Nanobody edits against shikimate kinase AroL

The target is shikimate kinase AroL from Fundidesulfovibrio, or possibly one domain of it: MAVSPDKNIYLVGPRACGKTTIGRKLAQALGRPFMDLDEEFVETTGRTIADVVETEGWEGFRELETAVLAAVAETPGNVVATGGGVVLKARNRELLGGGVVVYLQADPDKVVARLMAELMPEQRPALTDLSLEDEVRKTVLEREPYYMAVAQLVAPDAPLEELTARLTQELTNWQE

The starting nanobody, numbered sequentially rather than by an antibody scheme: EVQLVESGGGLVQAGGSLRLSCVASGITLSRFRIAWYRQPPGNERDWVATILNHHTFYADSVKGRFTVSRDNAKNTLYLQMNSLEPEDTATYYCWDKDYKIWGQGTLVTVSS

Structure prediction before any mutation:
Amino acid sequence: MAVSPDKNIYLVGPRACGKTTIGRKLAQALGRPFMDLDEEFVETTGRTIADVVETEGWEGFRELETAVLAAVAETPGNVVATGGGVVLKARNRELLGGGVVVYLQADPDKVVARLMAELMPEQRPALTDLSLEDEVRKTVLEREPYYMAVAQLVAPDAPLEELTARLTQELTNWQE
Amino acid sequence: EVQLVESGGGLVQAGGSLRLSCVASGITLSRFRIAWYRQPPGNERDWVATILNHHTFYADSVKGRFTVSRDNAKNTLYLQMNSLEPEDTATYYCWDKDYKIWGQGTLVTVSS
Repeated sequence: MAVSPDKNIYLVGPRACGKTTIGRKLAQALGRPFMDLDEEFVETTGRTIADVVETEGWEGFRELETAVLAAVAETPGNVVATGGGVVLKARNRELLGGGVVVYLQADPDKVVARLMAELMPEQRPALTDLSLEDEVRKTVLEREPYYMAVAQLVAPDAPLEELTARLTQELTNWQE
Repeated sequence: EVQLVESGGGLVQAGGSLRLSCVASGITLSRFRIAWYRQPPGNERDWVATILNHHTFYADSVKGRFTVSRDNAKNTLYLQMNSLEPEDTATYYCWDKDYKIWGQGTLVTVSS
């Protein structure tokens, strides 16, 4: 059975795991609207995430993120790409549990490689910054229990087209 | 066709109040996902407030002075504006997030 049209499908996972790109493709394949929670945050609050963090800290951002997520949870039928840290608050995990949660696992080494590829080529260090790599790995590992706690479908890291096709099949043949 | 029509604007002295209306026509809104924006003369549109069903969000500049409410039976969103200041002078627009449409706007002028 396909996922109920009354439920949102949430994509969770670390930064650079492809939530937005896969989310848009998945939404199209499922005939559902797509929503990016970070974009929704900006549209709803009129503020960038950077501005909120700078002026009110991460705690202030997380409070607003919870409020926006609560409103999104009342708007059913979407595929929703979430921020990498959305799972850190218990209230957010409760809200996500009202839908179908897909954890897009990311190999920490691949996350580091993707982030390093975003740097300008002439600014790439000849040696990788091991402190940066270690921080990315630490963050992925620290958040893993939270991603696993909310996930009903865990998708191992794979090329985007292959992953999208498998998720589409899984969510079309969903068993509650 | 979905249309949004704002009304209730006008001239008011600083410290005064106005209530703006945003009426949806062409459909019955089952969920309100609507934002108020304002465009001061010669400037870009600035976000004022958003309603997502029953959740409301306000720009810092209007918190405590402006209140959004809805009337489902009239298919109408309200913006109650109290303690108006000259810097609140703008054309006010509502924007529906689902249909991605703007209203025509209603002018509010706050004199000192």

All structures and binding outcomes here come from computation, not measurement.

1. The first mutant is H55Y, in the binder's CDR2. The starting design has no reliable placement on the target, so what H55 touches is unknown. The mutant is inferior by the score and is dropped. Its placement is also uncertain, leaving no contacts to explain the result.

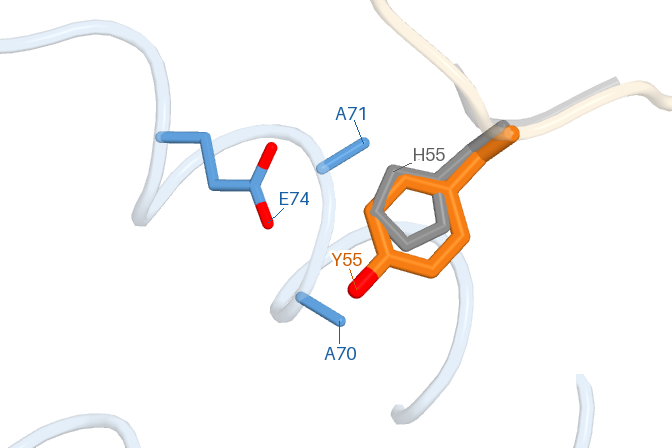
H55Y is shown with target A70, A71 and E74, with the old side chain in gray, the new one in orange and target residues in blue. Each close-up shows one of several predicted models, with close polar atoms joined by dashes; the discussion ignores those that don't recur across predictions.

2. R31N+F57L removes a positive charge from CDR1 and an aromatic ring from CDR2, neither with a known partner. The modelled interaction gets weaker, so the starting design stays. The nanobody still does not dock convincingly, and the effects of the two edits cannot be separated.

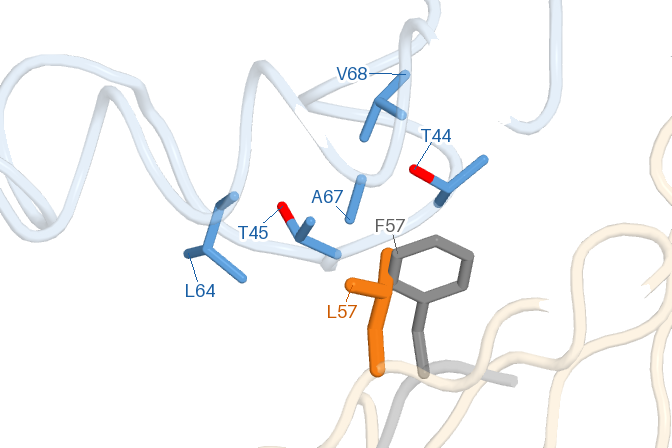
F57L is shown with target T44, T45, L64, A67 and V68.

3. H55A trims the CDR2 histidine, whose partners remain unknown, to a methyl group. This is expected to reduce affinity and is not kept. Without a dependable model of the complex, no structural reason can be given.

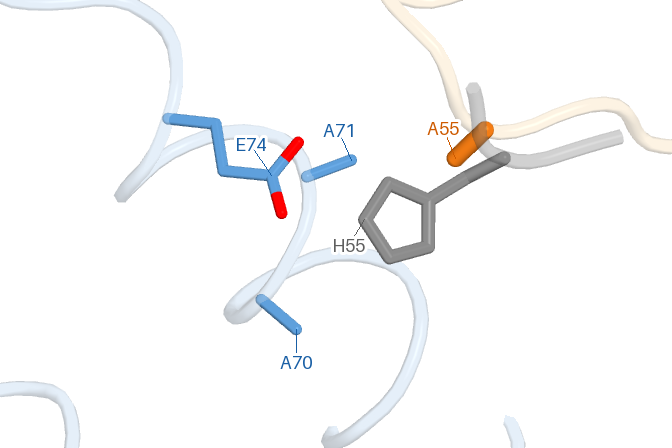
H55A appears with target A70, A71 and E74.

4. L52F+N53L+F57S changes three CDR2 residues, none with established contacts. The mutant is predicted to bind more weakly than the start and is discarded. Its position on the target is unresolved too, and no single edit can be blamed.

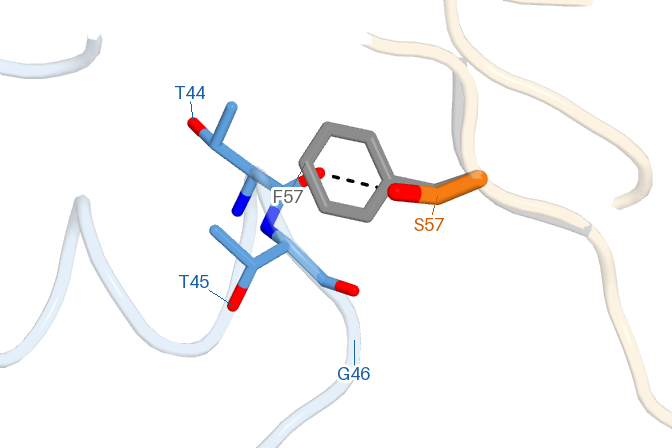
F57S is shown with target T44, T45 and G46, with the old binder laid onto the new pose.

5. H54S replaces the other CDR2 histidine, also without known partners, with a small polar residue. It is superior by the score and becomes the best design so far. The nanobody now has a credible placement, with S54 hydrogen bonding to target E74 through both backbone and side chain. Serine is probably compact enough to let the loop approach the carboxylate while offering it a hydroxyl.

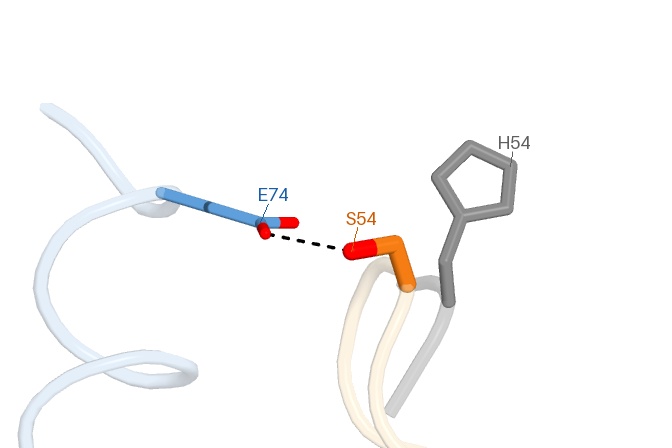
H54S is shown beside target E74.

6. R31K, made on top of H54S, changes a CDR1 arginine that only grazes target E74 and P76. The modelled interaction gets stronger, and the edit is kept. K31 has no lasting contact with the target, and the binder's framework residue W47 stops resting against target T44. These contacts do not explain the gain.

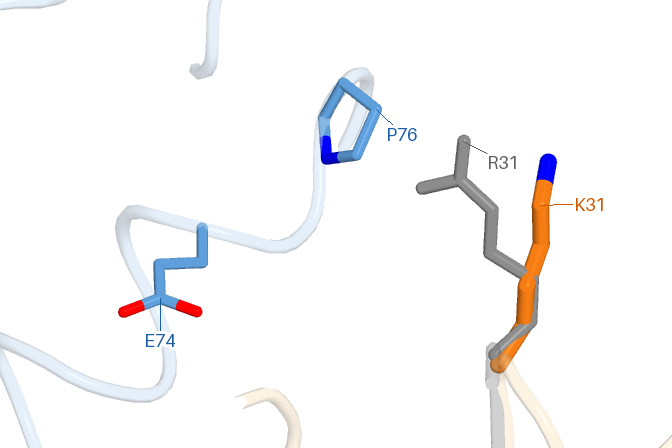
R31K is drawn with target E74 and P76.

7. R33Q+S54Q alters two residues that face glutamates. R33 in CDR1 lies against target E40 and forms a salt bridge with it, while S54 hydrogen bonds to target E74. The pair is expected to reduce affinity and is dropped. Q33 only brushes target E40, E43 and T44, and Q54 hardly reaches target E74. Losing the charge pair, the short-range hydrogen bonds or both is the likely cost.

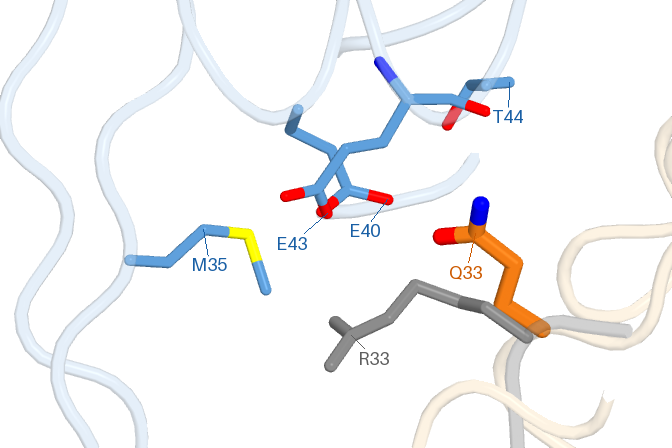
R33Q is shown with target M35, E40, E43 and T44.

8. Next is F32D+R33K+H55Y. F32 in CDR1 has no regular partner, R33 pairs with target E40, and H55 sits against target A70 and A71 while hydrogen bonding to E74. Predicted to bind more tightly, this mutant becomes the best design so far. D32 makes no steady contact, but K33 forms salt bridges with both target E40 and E43. Y55 lies across target A70, A71 and E74 without the hydrogen bond, and binder F57 picks up target L64. The wider charge pairing plausibly helps, though no edit is isolated. H55Y alone was unfavorable in the starting design, so it either depends on context or is carried by the other edits.

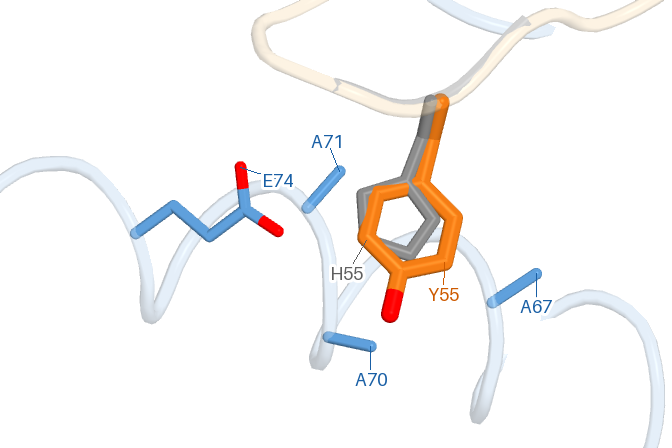
H55Y appears with target A67, A70, A71 and E74.

9. N53S shortens a CDR2 residue at the end of a target helix, where it hydrogen bonds to the backbone of target A71 and to loop residue T75, and leans on E74. The modelled interaction gets much weaker, so N53 stays. S53 hydrogen bonds only to target E74, and binder F57 loses target L64. Asparagine's amide apparently ties together points that serine is too short to span.

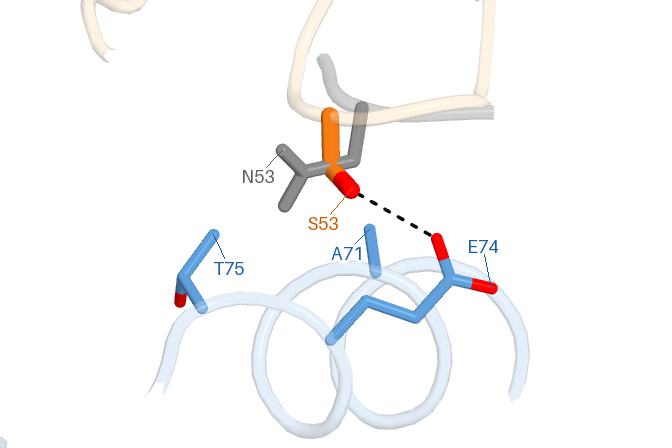
N53S is shown with target A71, E74 and T75.

10. Y55F+K97D removes the hydroxyl from the ring covering target A70, A71 and E74, and reverses the charge of a CDR3 lysine paired with target E43. The mutant is far inferior by the score and is rejected. It no longer has a trustworthy placement. Repulsion between D97 and target E43 is a reasonable suspect, although the missing hydroxyl may also matter.

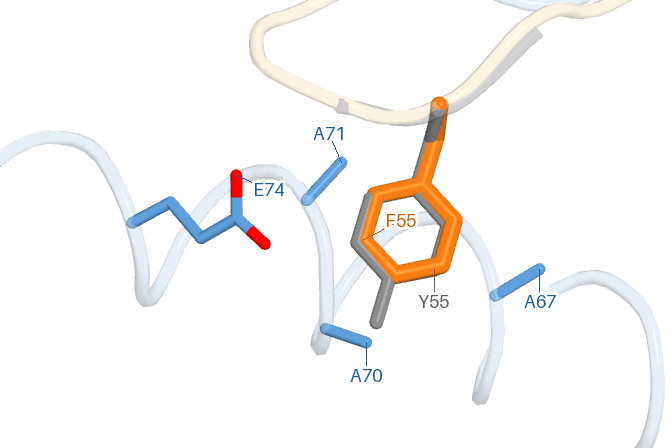
Y55F is drawn with target A67, A70, A71 and E74.

11. L52F+K97S enlarges a leucine that touches target A71 and puts a neutral serine in place of the lysine paired with target E43. This is expected to enhance affinity, and both edits carry forward. F52 reaches target E40, A71 and V72, while S97 only skims E43, and binder F57 loses target L64 and A71. The ring's broader packing may outweigh those losses. The salt bridge from binder position 97 seems dispensable here, which fits repulsion as the explanation for mutant 10.

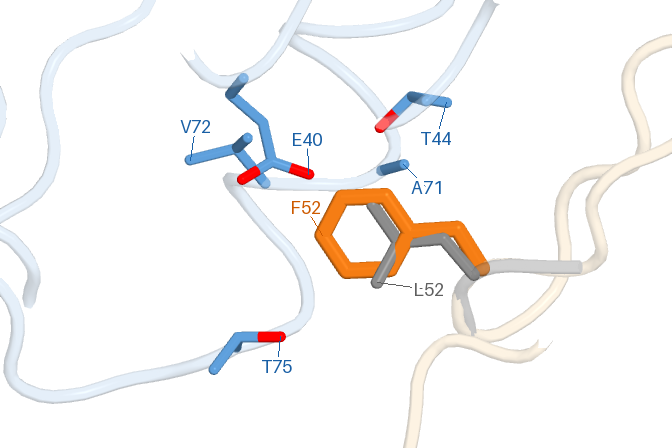
L52F is shown with target E40, T44, A71, V72 and T75.

12. F57V+S97A shrinks a ring that spans target T44, A67 and V68, and removes the hydroxyl from the serine near target E43. The mutant is predicted to bind much more weakly, and neither edit is kept. V57 retains target T44 and A67 but misses V68, while binder W47 loses target G46 and binder F52 loses target E40. New contacts do not compensate: A97 rests on target E43, binder K100 forms a salt bridge with it, and W47 hydrogen bonds to the backbone of target T44. Valine is probably too small for this patch between helices, though S97A is not tested separately.

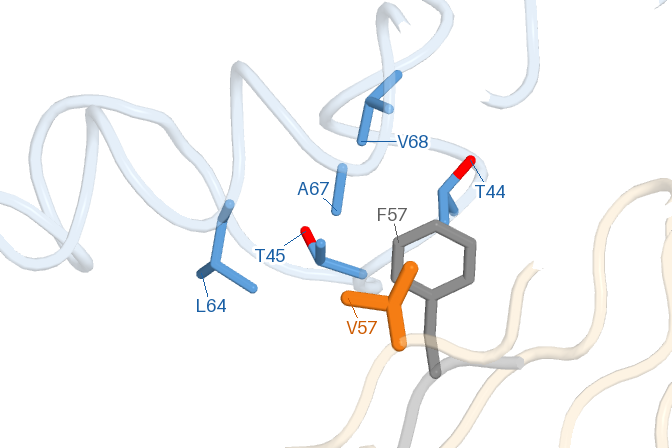
F57V appears with target T44, T45, L64, A67 and V68.

13. K31Y+Y99D+K100R changes one CDR1 and two CDR3 residues, none in regular contact with the target. The score is essentially unchanged, so the best design so far stands. The new side chains do not engage the target either, which likely explains the indifference, although binder W47 gains a contact with target R47.

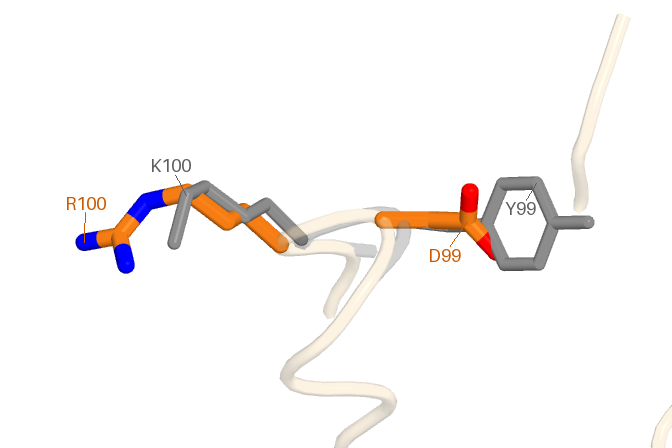
K100R and Y99D are shown, with no target residue close enough to draw.

14. I34M+K100R combines the same CDR3 edit with one in CDR1, and neither old residue has a steady target partner. The modelled interaction gets stronger, making this the best design so far. R100 now forms a salt bridge with target E43. M34 stays out of contact, but binder D32 settles against target T75 and binder W95 against target E43. Since R100 made no such bridge in mutant 13, M34 may help position the loops, or that mutant's neighboring D99 may have interfered.

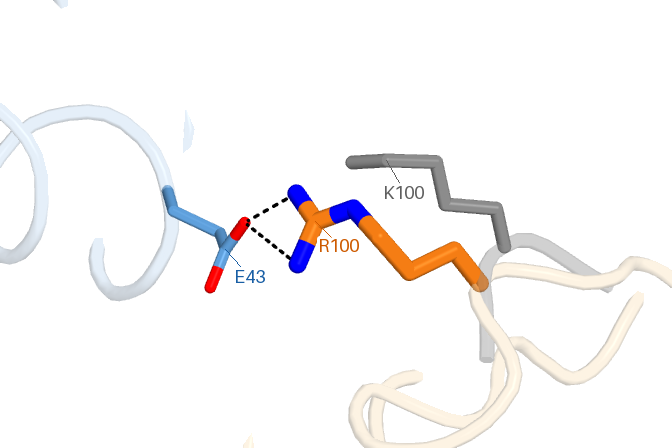
K100R is shown beside target E43.

15. F52V puts a small branched side chain in place of the ring that now rests on target T44, A71 and V72. The edit is expected to reduce affinity sharply and is discarded. The nanobody can no longer be placed reliably. Such a loss from a single edit suggests that F52 is an anchor, and that this spot needs reach and bulk as well as hydrophobicity.

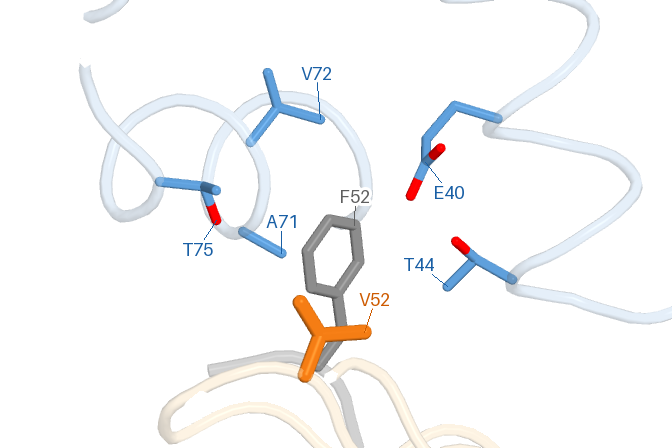
F52V is drawn with target E40, T44, A71, V72 and T75.

16. R100A removes the arginine side chain paired with target E43. This mutant is inferior by the score, so R100 stays. A100 has no persistent target contact, supporting the idea that the salt bridge contributes to predicted binding.

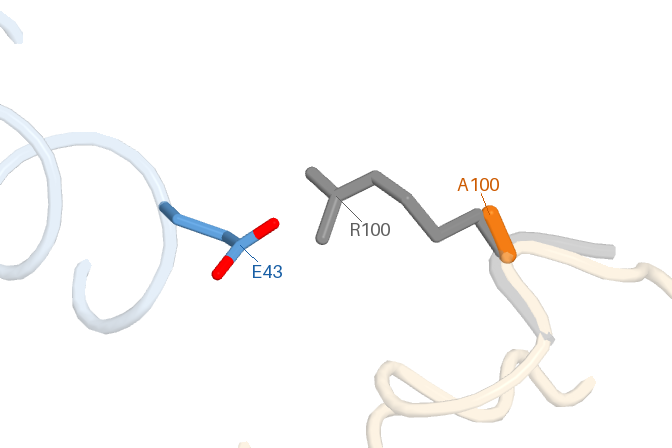
R100A is shown with target E43.

17. D32F+K33R+S54H restores three starting residues. Beforehand, D32 touches target T75, K33 pairs with target E40 and E43, and S54 hydrogen bonds to target E74. The mutant is predicted to bind far more weakly and is dropped. F32 still touches T75, and R33 keeps both salt bridges and adds a hydrogen bond to target T44. H54, however, scarcely meets target E74. Binder Y55 gains a hydrogen bond to that glutamate, while binder W95 loses target E43. Losing the serine's hydrogen bonds is the likeliest cause, in line with mutant 5, though the other edits may contribute.

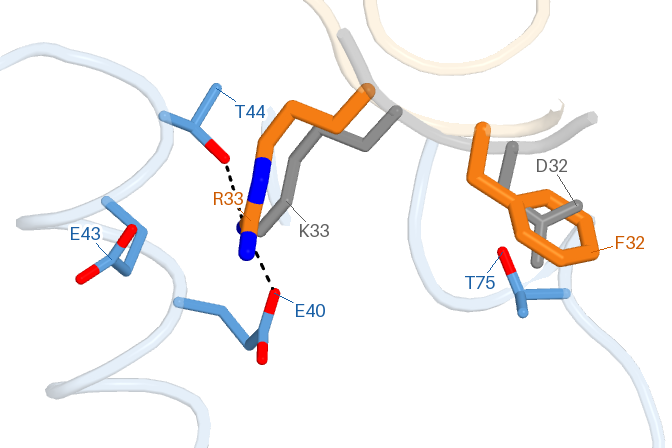
K33R and D32F appear with target E40, E43, T44 and T75.

The best design overall is mutant 14, which carries R31K+F32D+R33K+I34M+L52F+H54S+H55Y+K97S+K100R. It is far superior to the start by the score, and its interface is predicted with confidence.

Its sequence is: EVQLVESGGGLVQAGGSLRLSCVASGITLSKDKMAWYRQPPGNERDWVATIFNSYTFYADSVKGRFTVSRDNAKNTLYLQMNSLEPEDTATYYCWDSDYRIWGQGTLVTVSS

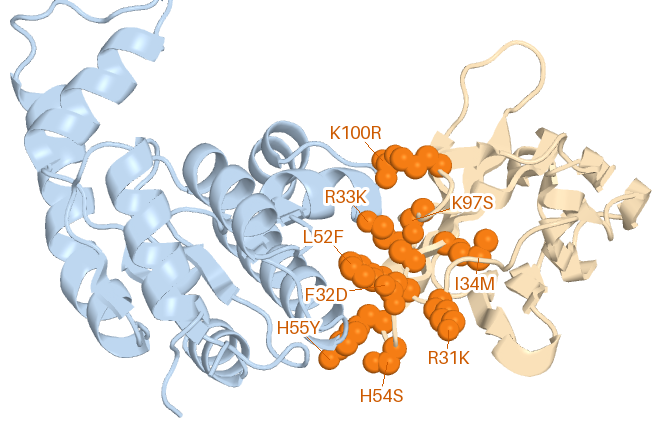
The whole final complex is shown with the target in pale blue, the binder in pale orange and the side chains that differ from the start as orange spheres.

Against this target, the predictions favor a binder that covers the uncharged helical surface around target T44, A67, V68, A70, A71 and V72 with large side chains. CDR2 does most of this, with phenylalanines favored at binder positions 52 and 57 and Y55 alongside them. Binder T50 hydrogen bonds to the backbone of target T44, and framework W47 covers target T44 to G46, though neither binder residue is tested by an edit. At the end of the helix, around target E74 and T75, the models prefer hydrogen bonding groups of a particular size: asparagine at binder position 53 and serine at 54.

For target E40 and E43, the predictions favor positive partners, supplied by binder K33 and R100, while binder position 97 can be neutral. Single edits argue against valine at binder position 52, serine at 53, histidine at 54 and alanine at 100. With less certainty, because the edits come in combinations, the predictions also argue against a smaller residue at 57, an uncharged one at 33, glutamine at 54 and an acidic residue at 97, where it would face target E43.